# Mutating a minibinder against a DUF2285 domain

The target was a DUF2285 domain-containing protein from Hyphomicrobiales bacteria. The site comprised a helical surface, where nonpolar and charged side chains mixed, and an adjoining loop.

Target sequence: MLDPLAPSIEGEIAEDGFHAIVRDDQGDHRLWLPQGTQTMNAAVVIPLDEHFSERVQSIQRFQRWLTGKPSGPLPRWQRFSRYQIYRLSLMLRAWDGMTGGASRQEIASTLLNRDVKKLRSIDWKNAPERRRLIRLLKTSRELIEGGYLRLLQP

Starting minibinder: MDALLALELDRLGRGSSEPAFYYAVYQALRRDGERSPELRAEIERVLAYIRRSPAFQEAERRLAR

Predicted complex (target, then binder):
Amino acid sequence: MLDPLAPSIEGEIAEDGFHAIVRDDQGDHRLWLPQGTQTMNAAVVIPLDEHFSERVQSIQRFQRWLTGKPSGPLPRWQRFSRYQIYRLSLMLRAWDGMTGGASRQEIASTLLNRDVKKLRSIDWKNAPERRRLIRLLKTSRELIEGGYLRLLQP
Amino acid sequence: MDALLALELDRLGRGSSEPAFYYAVYQALRRDGERSPELRAEIERVLAYIRRSPAFQEAERRLAR
């Protein structure tokens, strides 16, 4: 299975076994082979700690690499940017406003630009804030109708 | 996806999807706040907003059963 002398593998023998990095264009794999590990019939040991899920994802990437398949990108630590957090907040607040009976003009004046609150009907119909709110609510609906599951994928 | 969260979302999704959506956003942001201390204040403001939402409170009631 593993060849410790292969050019793609860099490693060091230590008292607790062999420590290696397997080079992969889509992200390296860090291995530790405890003393006495057989490379032909090796097994994987995963500690049951707070990083268990991340380790499982890493192992699935490695197994794909071992079988000649694309390993896929490194598991991403999900970090929302400041802008994404702001956008989520807007989506929640716009949706609450709509389901609570507020007009689109009221919602837009609260969330996007207070100056649209006093626009006459014809001026509101042409306001860019109206179009922005429609897009925001469409995105909110898509998330509610199942898209929220994508928020939880690695 | 966290296996516990996936089960919780499956239980919530058997009713209206709005509680599941609010719950999913809450848990995603809370998890990120544990990993992103520089954004903690912004995240907590959104979490506090969600906690007051009827949809989120409904999700919590369904899961407590």

Every structure and binding effect described here was predicted by computation, not measured. At each step, a script introduced mutations into the template, meaning the best design so far, and the variant was compared with it. The binder had 65 residues, so higher numbers always belong to the target; lower numbers belong to the binder unless marked otherwise.

## Step 1: L9Y/R35L

Leu9, in the binder's first helix, lay against the target's Tyr148 and Leu152, while Arg35, in the second, rested on Trp77. L9Y/R35L underperformed the template in silico by a wide margin. No reliable binding arrangement emerged, so neither mutation could be singled out, and the starting design remained the template.

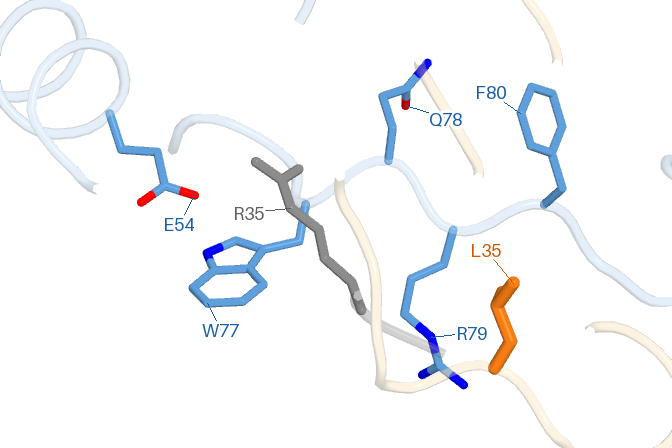
R35L is shown near target Trp77, Gln78, Arg79 and Phe80, with the old side chain gray, the new one orange and target residues blue. Dashes in these pictures mark polar contacts in a single prediction; the text counts only contacts that most of the models share.

## Step 2: L5I/L39M

Leu5 touched Leu152, and Leu39, in the third helix, met Arg82 and Ile85. L5I/L39M roughly matched the template in silico and was not adopted. Ile5 kept Leu152 and added the target's Ile21, whereas Met39 retained only Arg82, and Glu42 lost its salt bridge to that arginine. These conservative swaps may have balanced small gains against small losses.

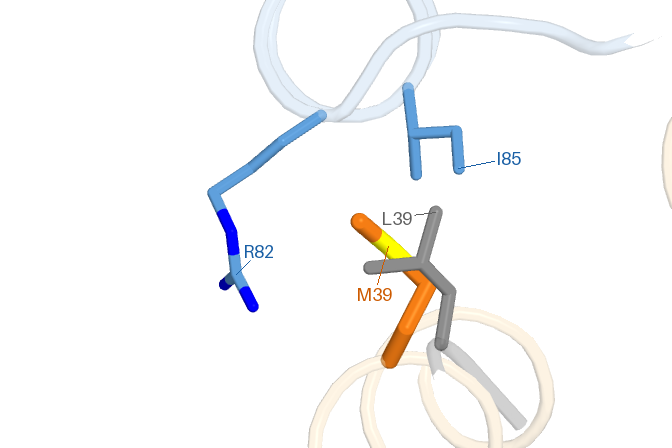
L39M is shown beside target Arg82 and Ile85.

## Step 3: M1K/Y22M

Met1 contacted Leu152; Tyr22, in the second helix, packed against Leu92 and hydrogen-bonded to Asp96. In silico, M1K/Y22M underperformed badly. Lys1 found no lasting partner, and Met22 kept only Leu92. Methionine cannot replace a hydroxyl as a donor to a carboxylate, a plausible cost alongside the lost terminal contact.

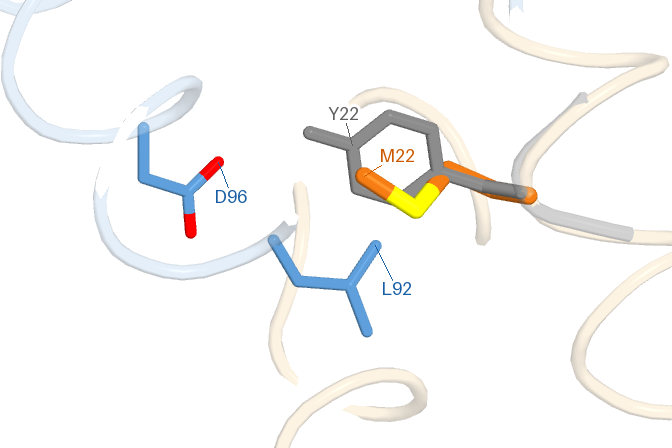
Y22M is shown with target Leu92 and Asp96.

## Step 4: F21P/Y22H/A28M/I43Y

Phe21 sat among Leu92, Leu143, Ile144 and Tyr148, and Tyr22 bonded to Asp96. Ala28 touched Phe80, and Ile43 touched Ile85. F21P/Y22H/A28M/I43Y heavily underperformed in silico.

The binder shifted, Met28 moved to Leu151 and Leu152, and Glu18 lost its hydrogen bond to Trp95. His22 and Tyr43 kept their predecessors' partners, but Pro21 lost Leu92 and Leu143. Proline was the leading suspect, since it removes the aromatic ring and tends to disrupt helices.

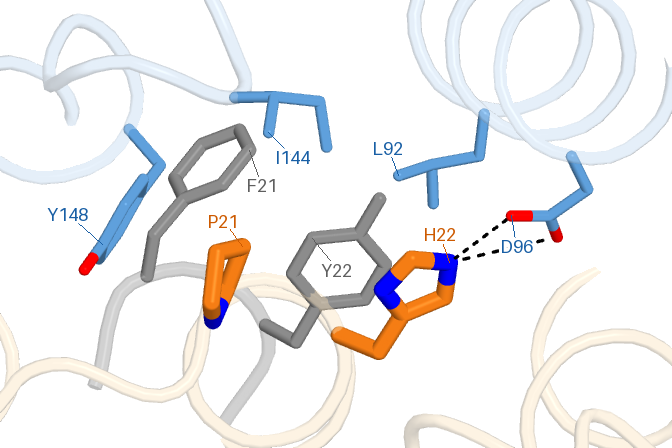
Y22H and F21P are shown with target Leu92, Asp96, Ile144 and Tyr148.

## Step 5: D32Q/A55I

Asp32, late in the second helix, hydrogen-bonded to the backbone of Arg79 and Phe80. Ala55, in the fourth helix, had no regular partner. D32Q/A55I outperformed the starting design in silico and became the template.

Gln32 bonded to the backbone of Gln78 and Phe80, while Ile55 grazed Trp95 and Asp96. Glutamine reaches farther than aspartate and can both donate and accept hydrogen bonds, which may suit an exposed loop backbone, although its contribution was not isolated.

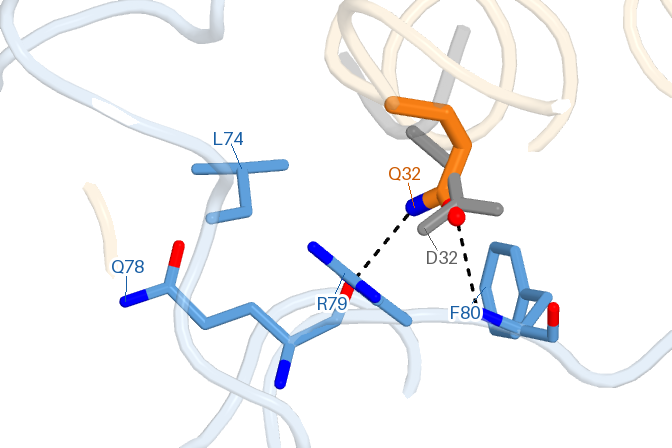
D32Q is shown beside target Leu74, Gln78, Arg79 and Phe80.

## Step 6: S17G/F21W

Ser17 leaned on Ile144, and Phe21 occupied the patch formed by Leu92, Leu143, Ile144 and Tyr148. With S17G/F21W, the design outperformed the template in silico and replaced it.

The binder repositioned, leaving Gly17 only lightly against Ile144 and Tyr148 and restoring the Glu42–Arg82 salt bridge, which had been lost in step 5. Trp21 had the same partners as phenylalanine. Its larger ring probably covered them more fully, perhaps helped by the room glycine left one turn away.

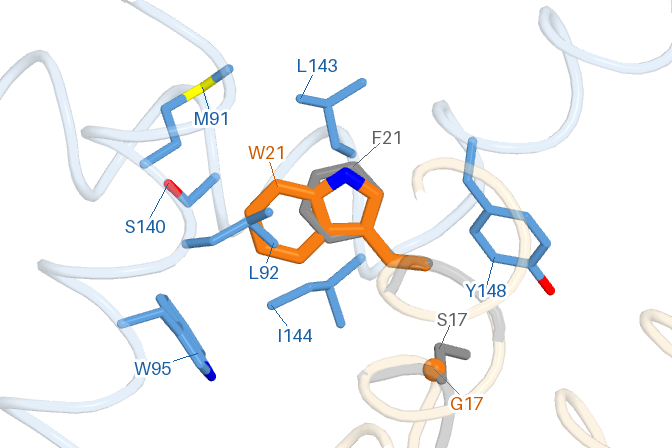
F21W and S17G are shown with target Met91, Leu92, Trp95, Leu143, Ile144 and Tyr148.

## Step 7: E18R/L29M/R40Y/V46A

Glu18 hydrogen-bonded to Trp95, Leu29 met Phe80, and Val46 met Ser89; Arg40 had no consistent contact. E18R/L29M/R40Y/V46A underperformed sharply in silico.

Arg18 formed a salt bridge with Asp96 and a hydrogen bond to Thr99, Met29 turned to Ile85 and Leu88, Ala46 hardly reached Ser89, and Tyr40 stayed unengaged. The binder moved, losing hydrogen bonds from Glu18 to Trp95, Tyr22 to Leu92's backbone and Ser53 to Asp96. The new salt bridge apparently could not repay the wider disruption.

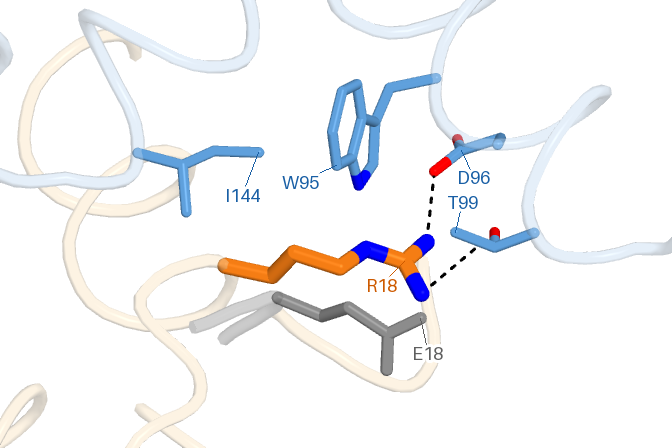
E18R is shown with target Trp95, Asp96, Thr99 and Ile144.

## Step 8: Y22F/L29A/Q32K/E42M

Tyr22 bonded to Asp96 and Leu92's backbone, Leu29 packed against Phe80, Gln32 bonded to Phe80's backbone, and Glu42 paired with Arg82. Y22F/L29A/Q32K/E42M underperformed severely in silico, and its placement on the target was too uncertain to interpret. Removing a hydroxyl, an amide, a negative charge and nonpolar bulk together may have weakened several anchors.

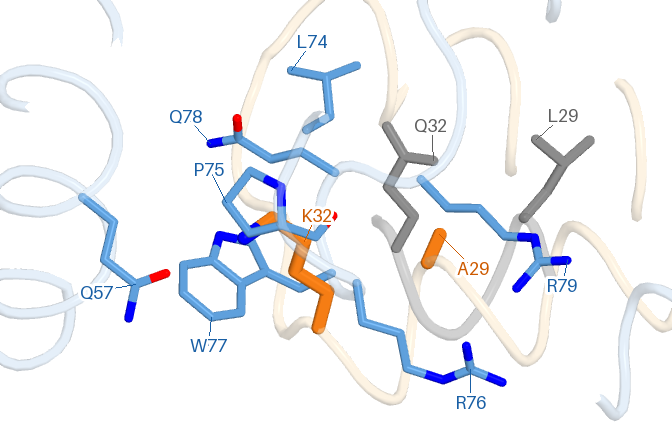
Q32K and L29A are shown beside the target loop from Leu74 to Arg79.

## Step 9: Q32L/R35T

Gln32 touched Gln78 and bonded to Phe80's backbone, while Arg35 brushed the target's His51, Glu54 and Trp77. The Q32L/R35T variant underperformed in silico. Leu32 still packed against Phe80, but Thr35 lost touch, and Ala28 left Phe80 as the binder shifted. Leucine's side chain cannot hydrogen-bond, which likely loosened the hold on the loop.

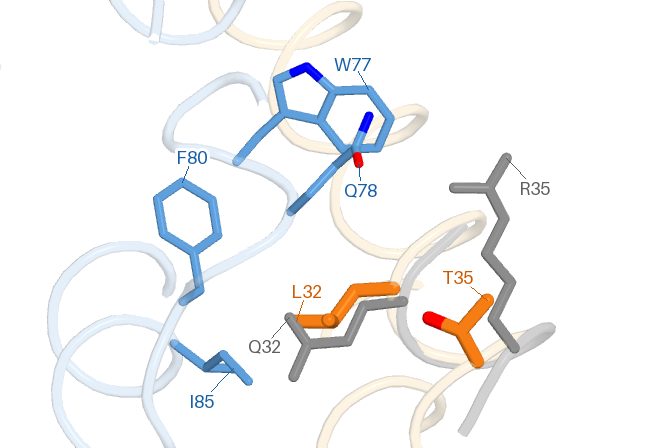
Q32L and R35T are shown with target Trp77, Gln78, Phe80 and Ile85.

## Step 10: Q32G/E38R

Gln32 again started from its bond to Phe80, and Glu38, in the third helix, skimmed the target's Asp28. In silico, Q32G/E38R underperformed the template. Gly32 only grazed Trp77 and Gln78, Leu29 lost Phe80 in a shifted pose, and Arg38 came close to Arg82. Both the missing amide and repulsion between arginines could have contributed.

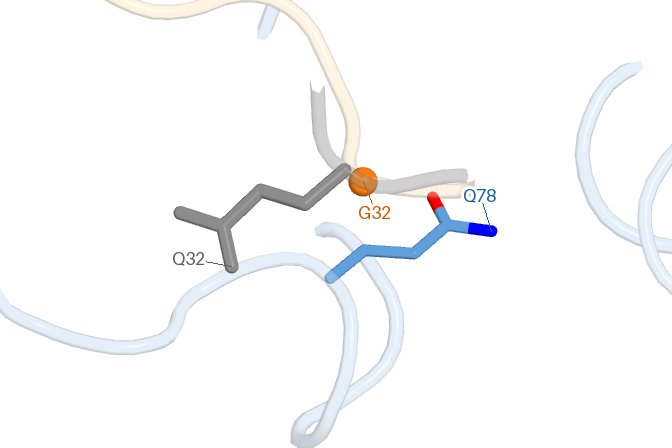
Q32G is shown beside target Gln78.

## Step 11: L9I/G17A/Q32F/R35K

Leu9 contacted Tyr148 and Leu152, Gly17 lay near Ile144 and Tyr148, Gln32 held Phe80's backbone, and Arg35 lightly touched Trp77 and its surroundings. Together, L9I/G17A/Q32F/R35K underperformed in silico.

Ile9 lost Tyr148, Ala17 met Ile144, and Lys35 had no stable partner. Phe32 packed against Trp77 and Phe80 without a hydrogen bond. This again suggested that nonpolar contact was a poor substitute for the amide, though other mutations always accompanied its loss.

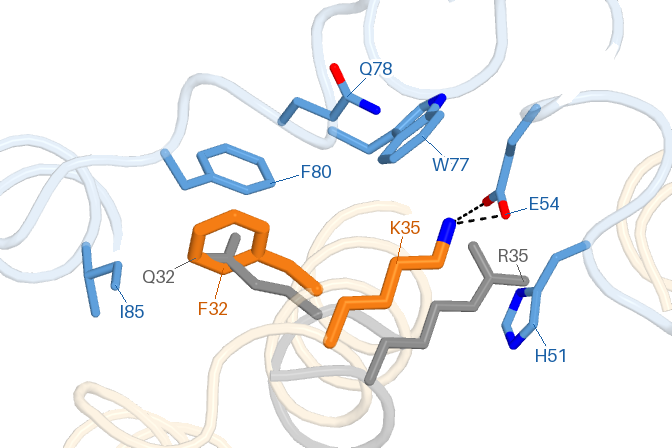
Q32F and R35K are shown with target His51, Glu54, Trp77, Gln78, Phe80 and Ile85.

## Step 12: A6R/V25A

Ala6, in the first helix, scarcely reached Leu152, and Val25, midway along the second, packed against Leu88. A6R/V25A outperformed the template in silico and was carried forward.

Arg6 made no persistent contact. Ala25 still touched Leu88, and Leu29 now reached it too. Alanine is smaller than valine and more favorable in helices, so it may have let this helix settle more comfortably against the target.

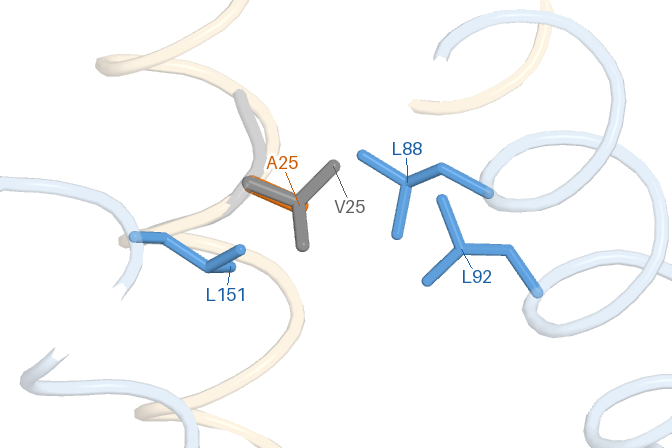
V25A is shown with target Leu88, Leu92 and Leu151.

## Step 13: Y22H/Q27V/S36D/R65Q

Tyr22 contacted Leu92, Trp95 and Asp96, and Gln27 just reached Leu152. Ser36 and Arg65, both outside the helices, had no regular partners. The combination Y22H/Q27V/S36D/R65Q outperformed the template in silico and took its place.

His22 preserved the hydrogen bond to Asp96, Val27 packed against Leu152, Asp36 hovered by Arg76, Trp77 and Gln78, and Gln65 remained free. Gln32 gained a bond to Arg79's backbone. Better nonpolar packing and an acid near the basic loop may both have helped. The result also suggested that histidine had not been the main problem in step 4.

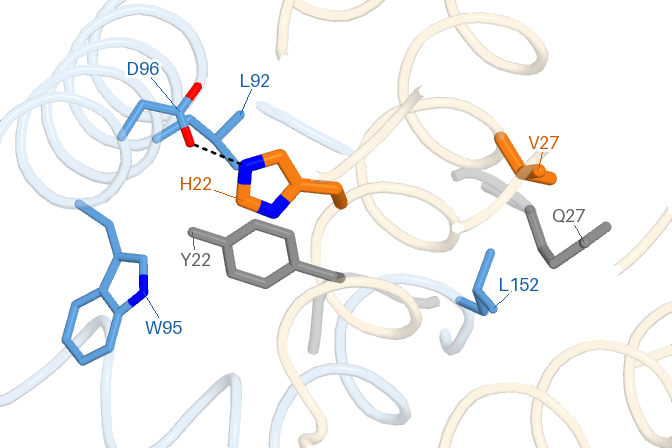
Y22H and Q27V are shown with target Leu92, Trp95, Asp96 and Leu152.

## Step 14: E18M/H22M/Q32E/D36Q

Glu18 bonded to Trp95, His22 to Asp96, and Gln32 to the backbone of Arg79 and Phe80, with Asp36 lying near that loop. E18M/H22M/Q32E/D36Q underperformed by a large margin in silico.

Met18, Met22 and Glu32 all retained some packing but none of those hydrogen bonds. Gln36 picked up Phe80's backbone, which was apparently too little compensation. Glutamate resembles glutamine in shape but lacks its donor group.

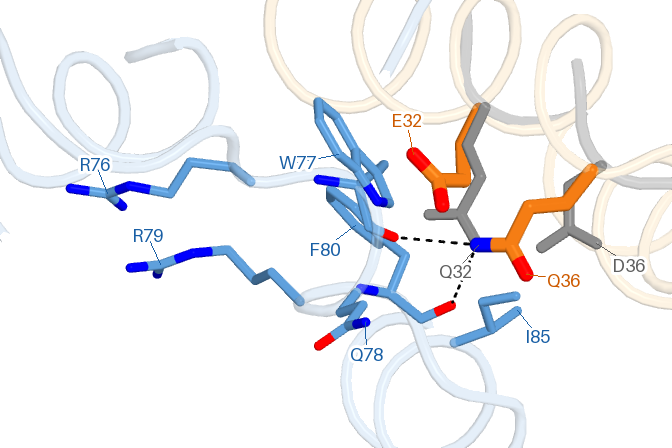
Q32E and D36Q are shown with target residues Arg76 to Phe80 and Ile85.

## Step 15: A20L/R31L

In the second helix, Ala20 sat against Tyr148 and Arg31 made glancing contact with Leu152. In silico, A20L/R31L greatly underperformed.

Leu20 kept Tyr148, while Leu31 met the target's Asp28 and Arg30, forming a backbone hydrogen bond with the former. The binder shifted, separating Leu9 from Tyr148, Trp21 from Leu88 and Gln32 from Gln78. Extra bulk at position 20 may have pried the helix away, or the new contacts at 31 may have drawn it aside.

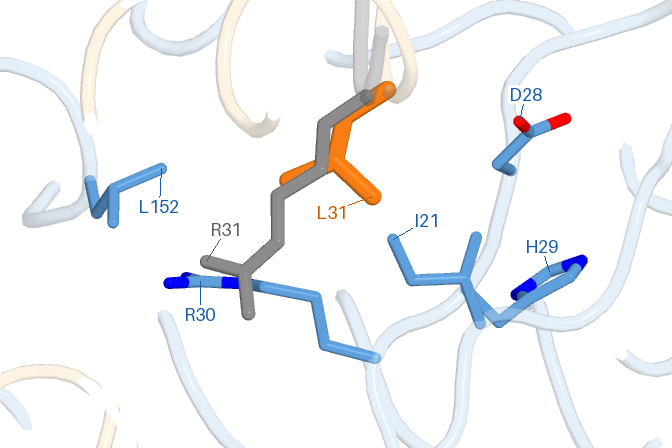
R31L is shown with target Ile21, Asp28, His29, Arg30 and Leu152.

## Step 16: L9M/G17I/D36N/I50V

Leu9 touched Tyr148 and Ile50 touched Leu92, while Gly17 and Asp36 sat loosely by Ile144 and the target loop, respectively. L9M/G17I/D36N/I50V underperformed the template in silico.

Met9 added Leu152, Ile17 met Ile144 and Glu145, and Asn36 bonded to Phe80's backbone. However, Val50 nearly lost Leu92, Trp21 left Leu88, and Gln32 lost its bond to Arg79. The added peripheral contacts seemingly came at the expense of more useful ones.

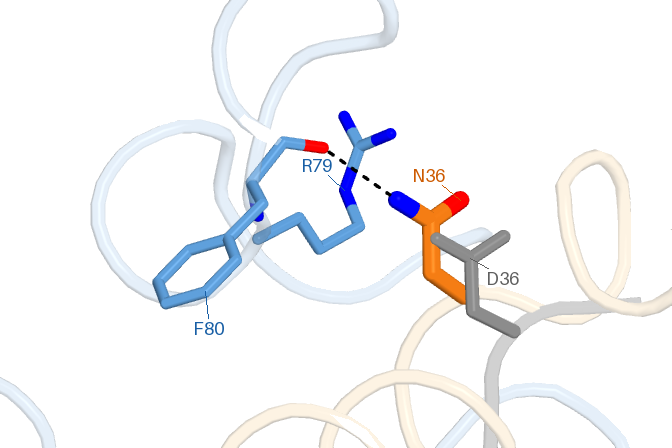
D36N is shown beside target Arg79 and Phe80.

## Step 17: W21F/D36S

In this template, Trp21 contacted Leu88, Met91, Leu92, Trp95, Ser140, Leu143, Ile144 and Tyr148, and Asp36 bordered the loop. Restoring the original residues with W21F/D36S gave a design that underperformed in silico.

Phe21 gained Leu151 but lost Met91, Trp95 and Ser140. Ser36 disengaged, and Gln32 lost its backbone hydrogen bonds. The smaller ring probably filled the pocket less well, and Asp36 may have been supporting Gln32 indirectly.

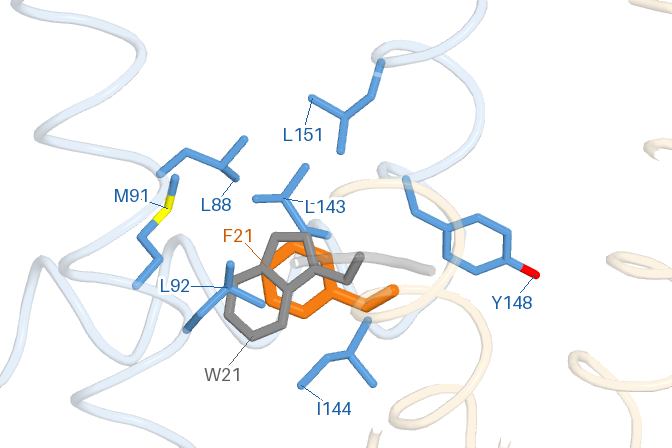
W21F is shown among target Leu88, Met91, Leu92, Leu143, Ile144, Tyr148 and Leu151.

## Step 18: A3Q/A25W/R35Y/D36E

Ala3 had no steady partner, Ala25 touched Leu88, and Asp36 skirted the loop. Arg35 packed against Leu74 and Trp77, making a backbone hydrogen bond with the latter. A3Q/A25W/R35Y/D36E underperformed drastically in silico.

Gln3 stayed free, Tyr35 traded Trp77 for the target's Gly27 and Asp28, and Glu36 formed a salt bridge with Arg79. Trp25 spread across Phe80, Ile85, Leu88, Leu92 and Leu151, but Trp21, Val27 and Ala28 each lost contact with a target leucine. The large ring likely wedged its neighbors away.

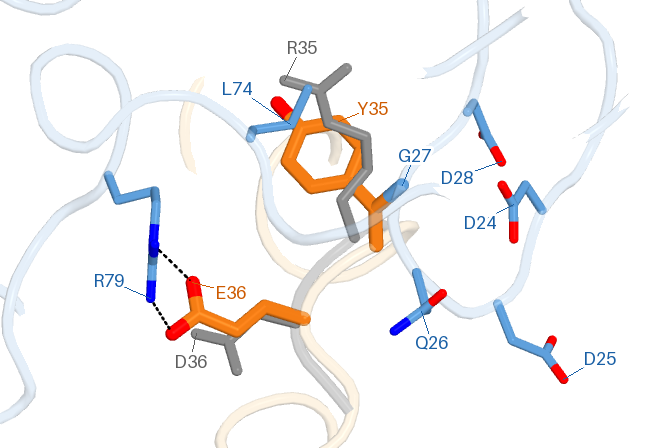
R35Y and D36E are shown with target residues Asp24 to Asp28, Leu74 and Arg79.

## The resulting design

The template from step 13 was the best overall. It carried A6R/S17G/F21W/Y22H/V25A/Q27V/D32Q/S36D/A55I/R65Q, far outperformed the starting design in silico, and had a confidently predicted interface.

Final sequence: MDALLRLELDRLGRGSGEPAWHYAAYVALRRQGERDPELRAEIERVLAYIRRSPIFQEAERRLAQ

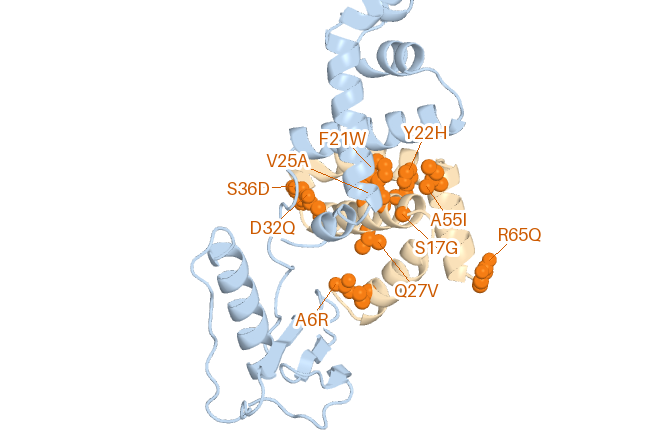
The final complex is shown with the target pale blue, the binder pale orange and side chains that differ from the start as orange spheres.

## What this target wants from a binder

The predictions favored a second helix anchored by a large aromatic, Trp21, in the pocket lined by the target's Met91, Leu92, Trp95, Leu143, Ile144 and Tyr148. Small residues surrounded it: Gly17 and alanines at 20, 24, 25 and 28. Leu5, Leu9 and Val27 covered Tyr148 and Leu152, while Leu29, Leu39, Ile43 and Ile50 supplied nonpolar packing from Phe80 to Leu92.

The favored designs also kept specific polar partners. Glu18 bonded to Trp95, and a donor at 22, histidine or tyrosine, served Asp96 together with Tyr49 and Ser53. At the target loop, the preferred arrangement was an amide at 32 for the backbone, Arg35 against Trp77, and Asp36 nearby.

The predictions disfavored variants with proline at 21, bulk at 20 or 25, no hydrogen bonding at 22 or 32, or positive charge near Arg82. Because mutations always came in groups, these preferences remained inferences. New contacts, even salt bridges, generally failed to improve predicted binding when established ones were lost.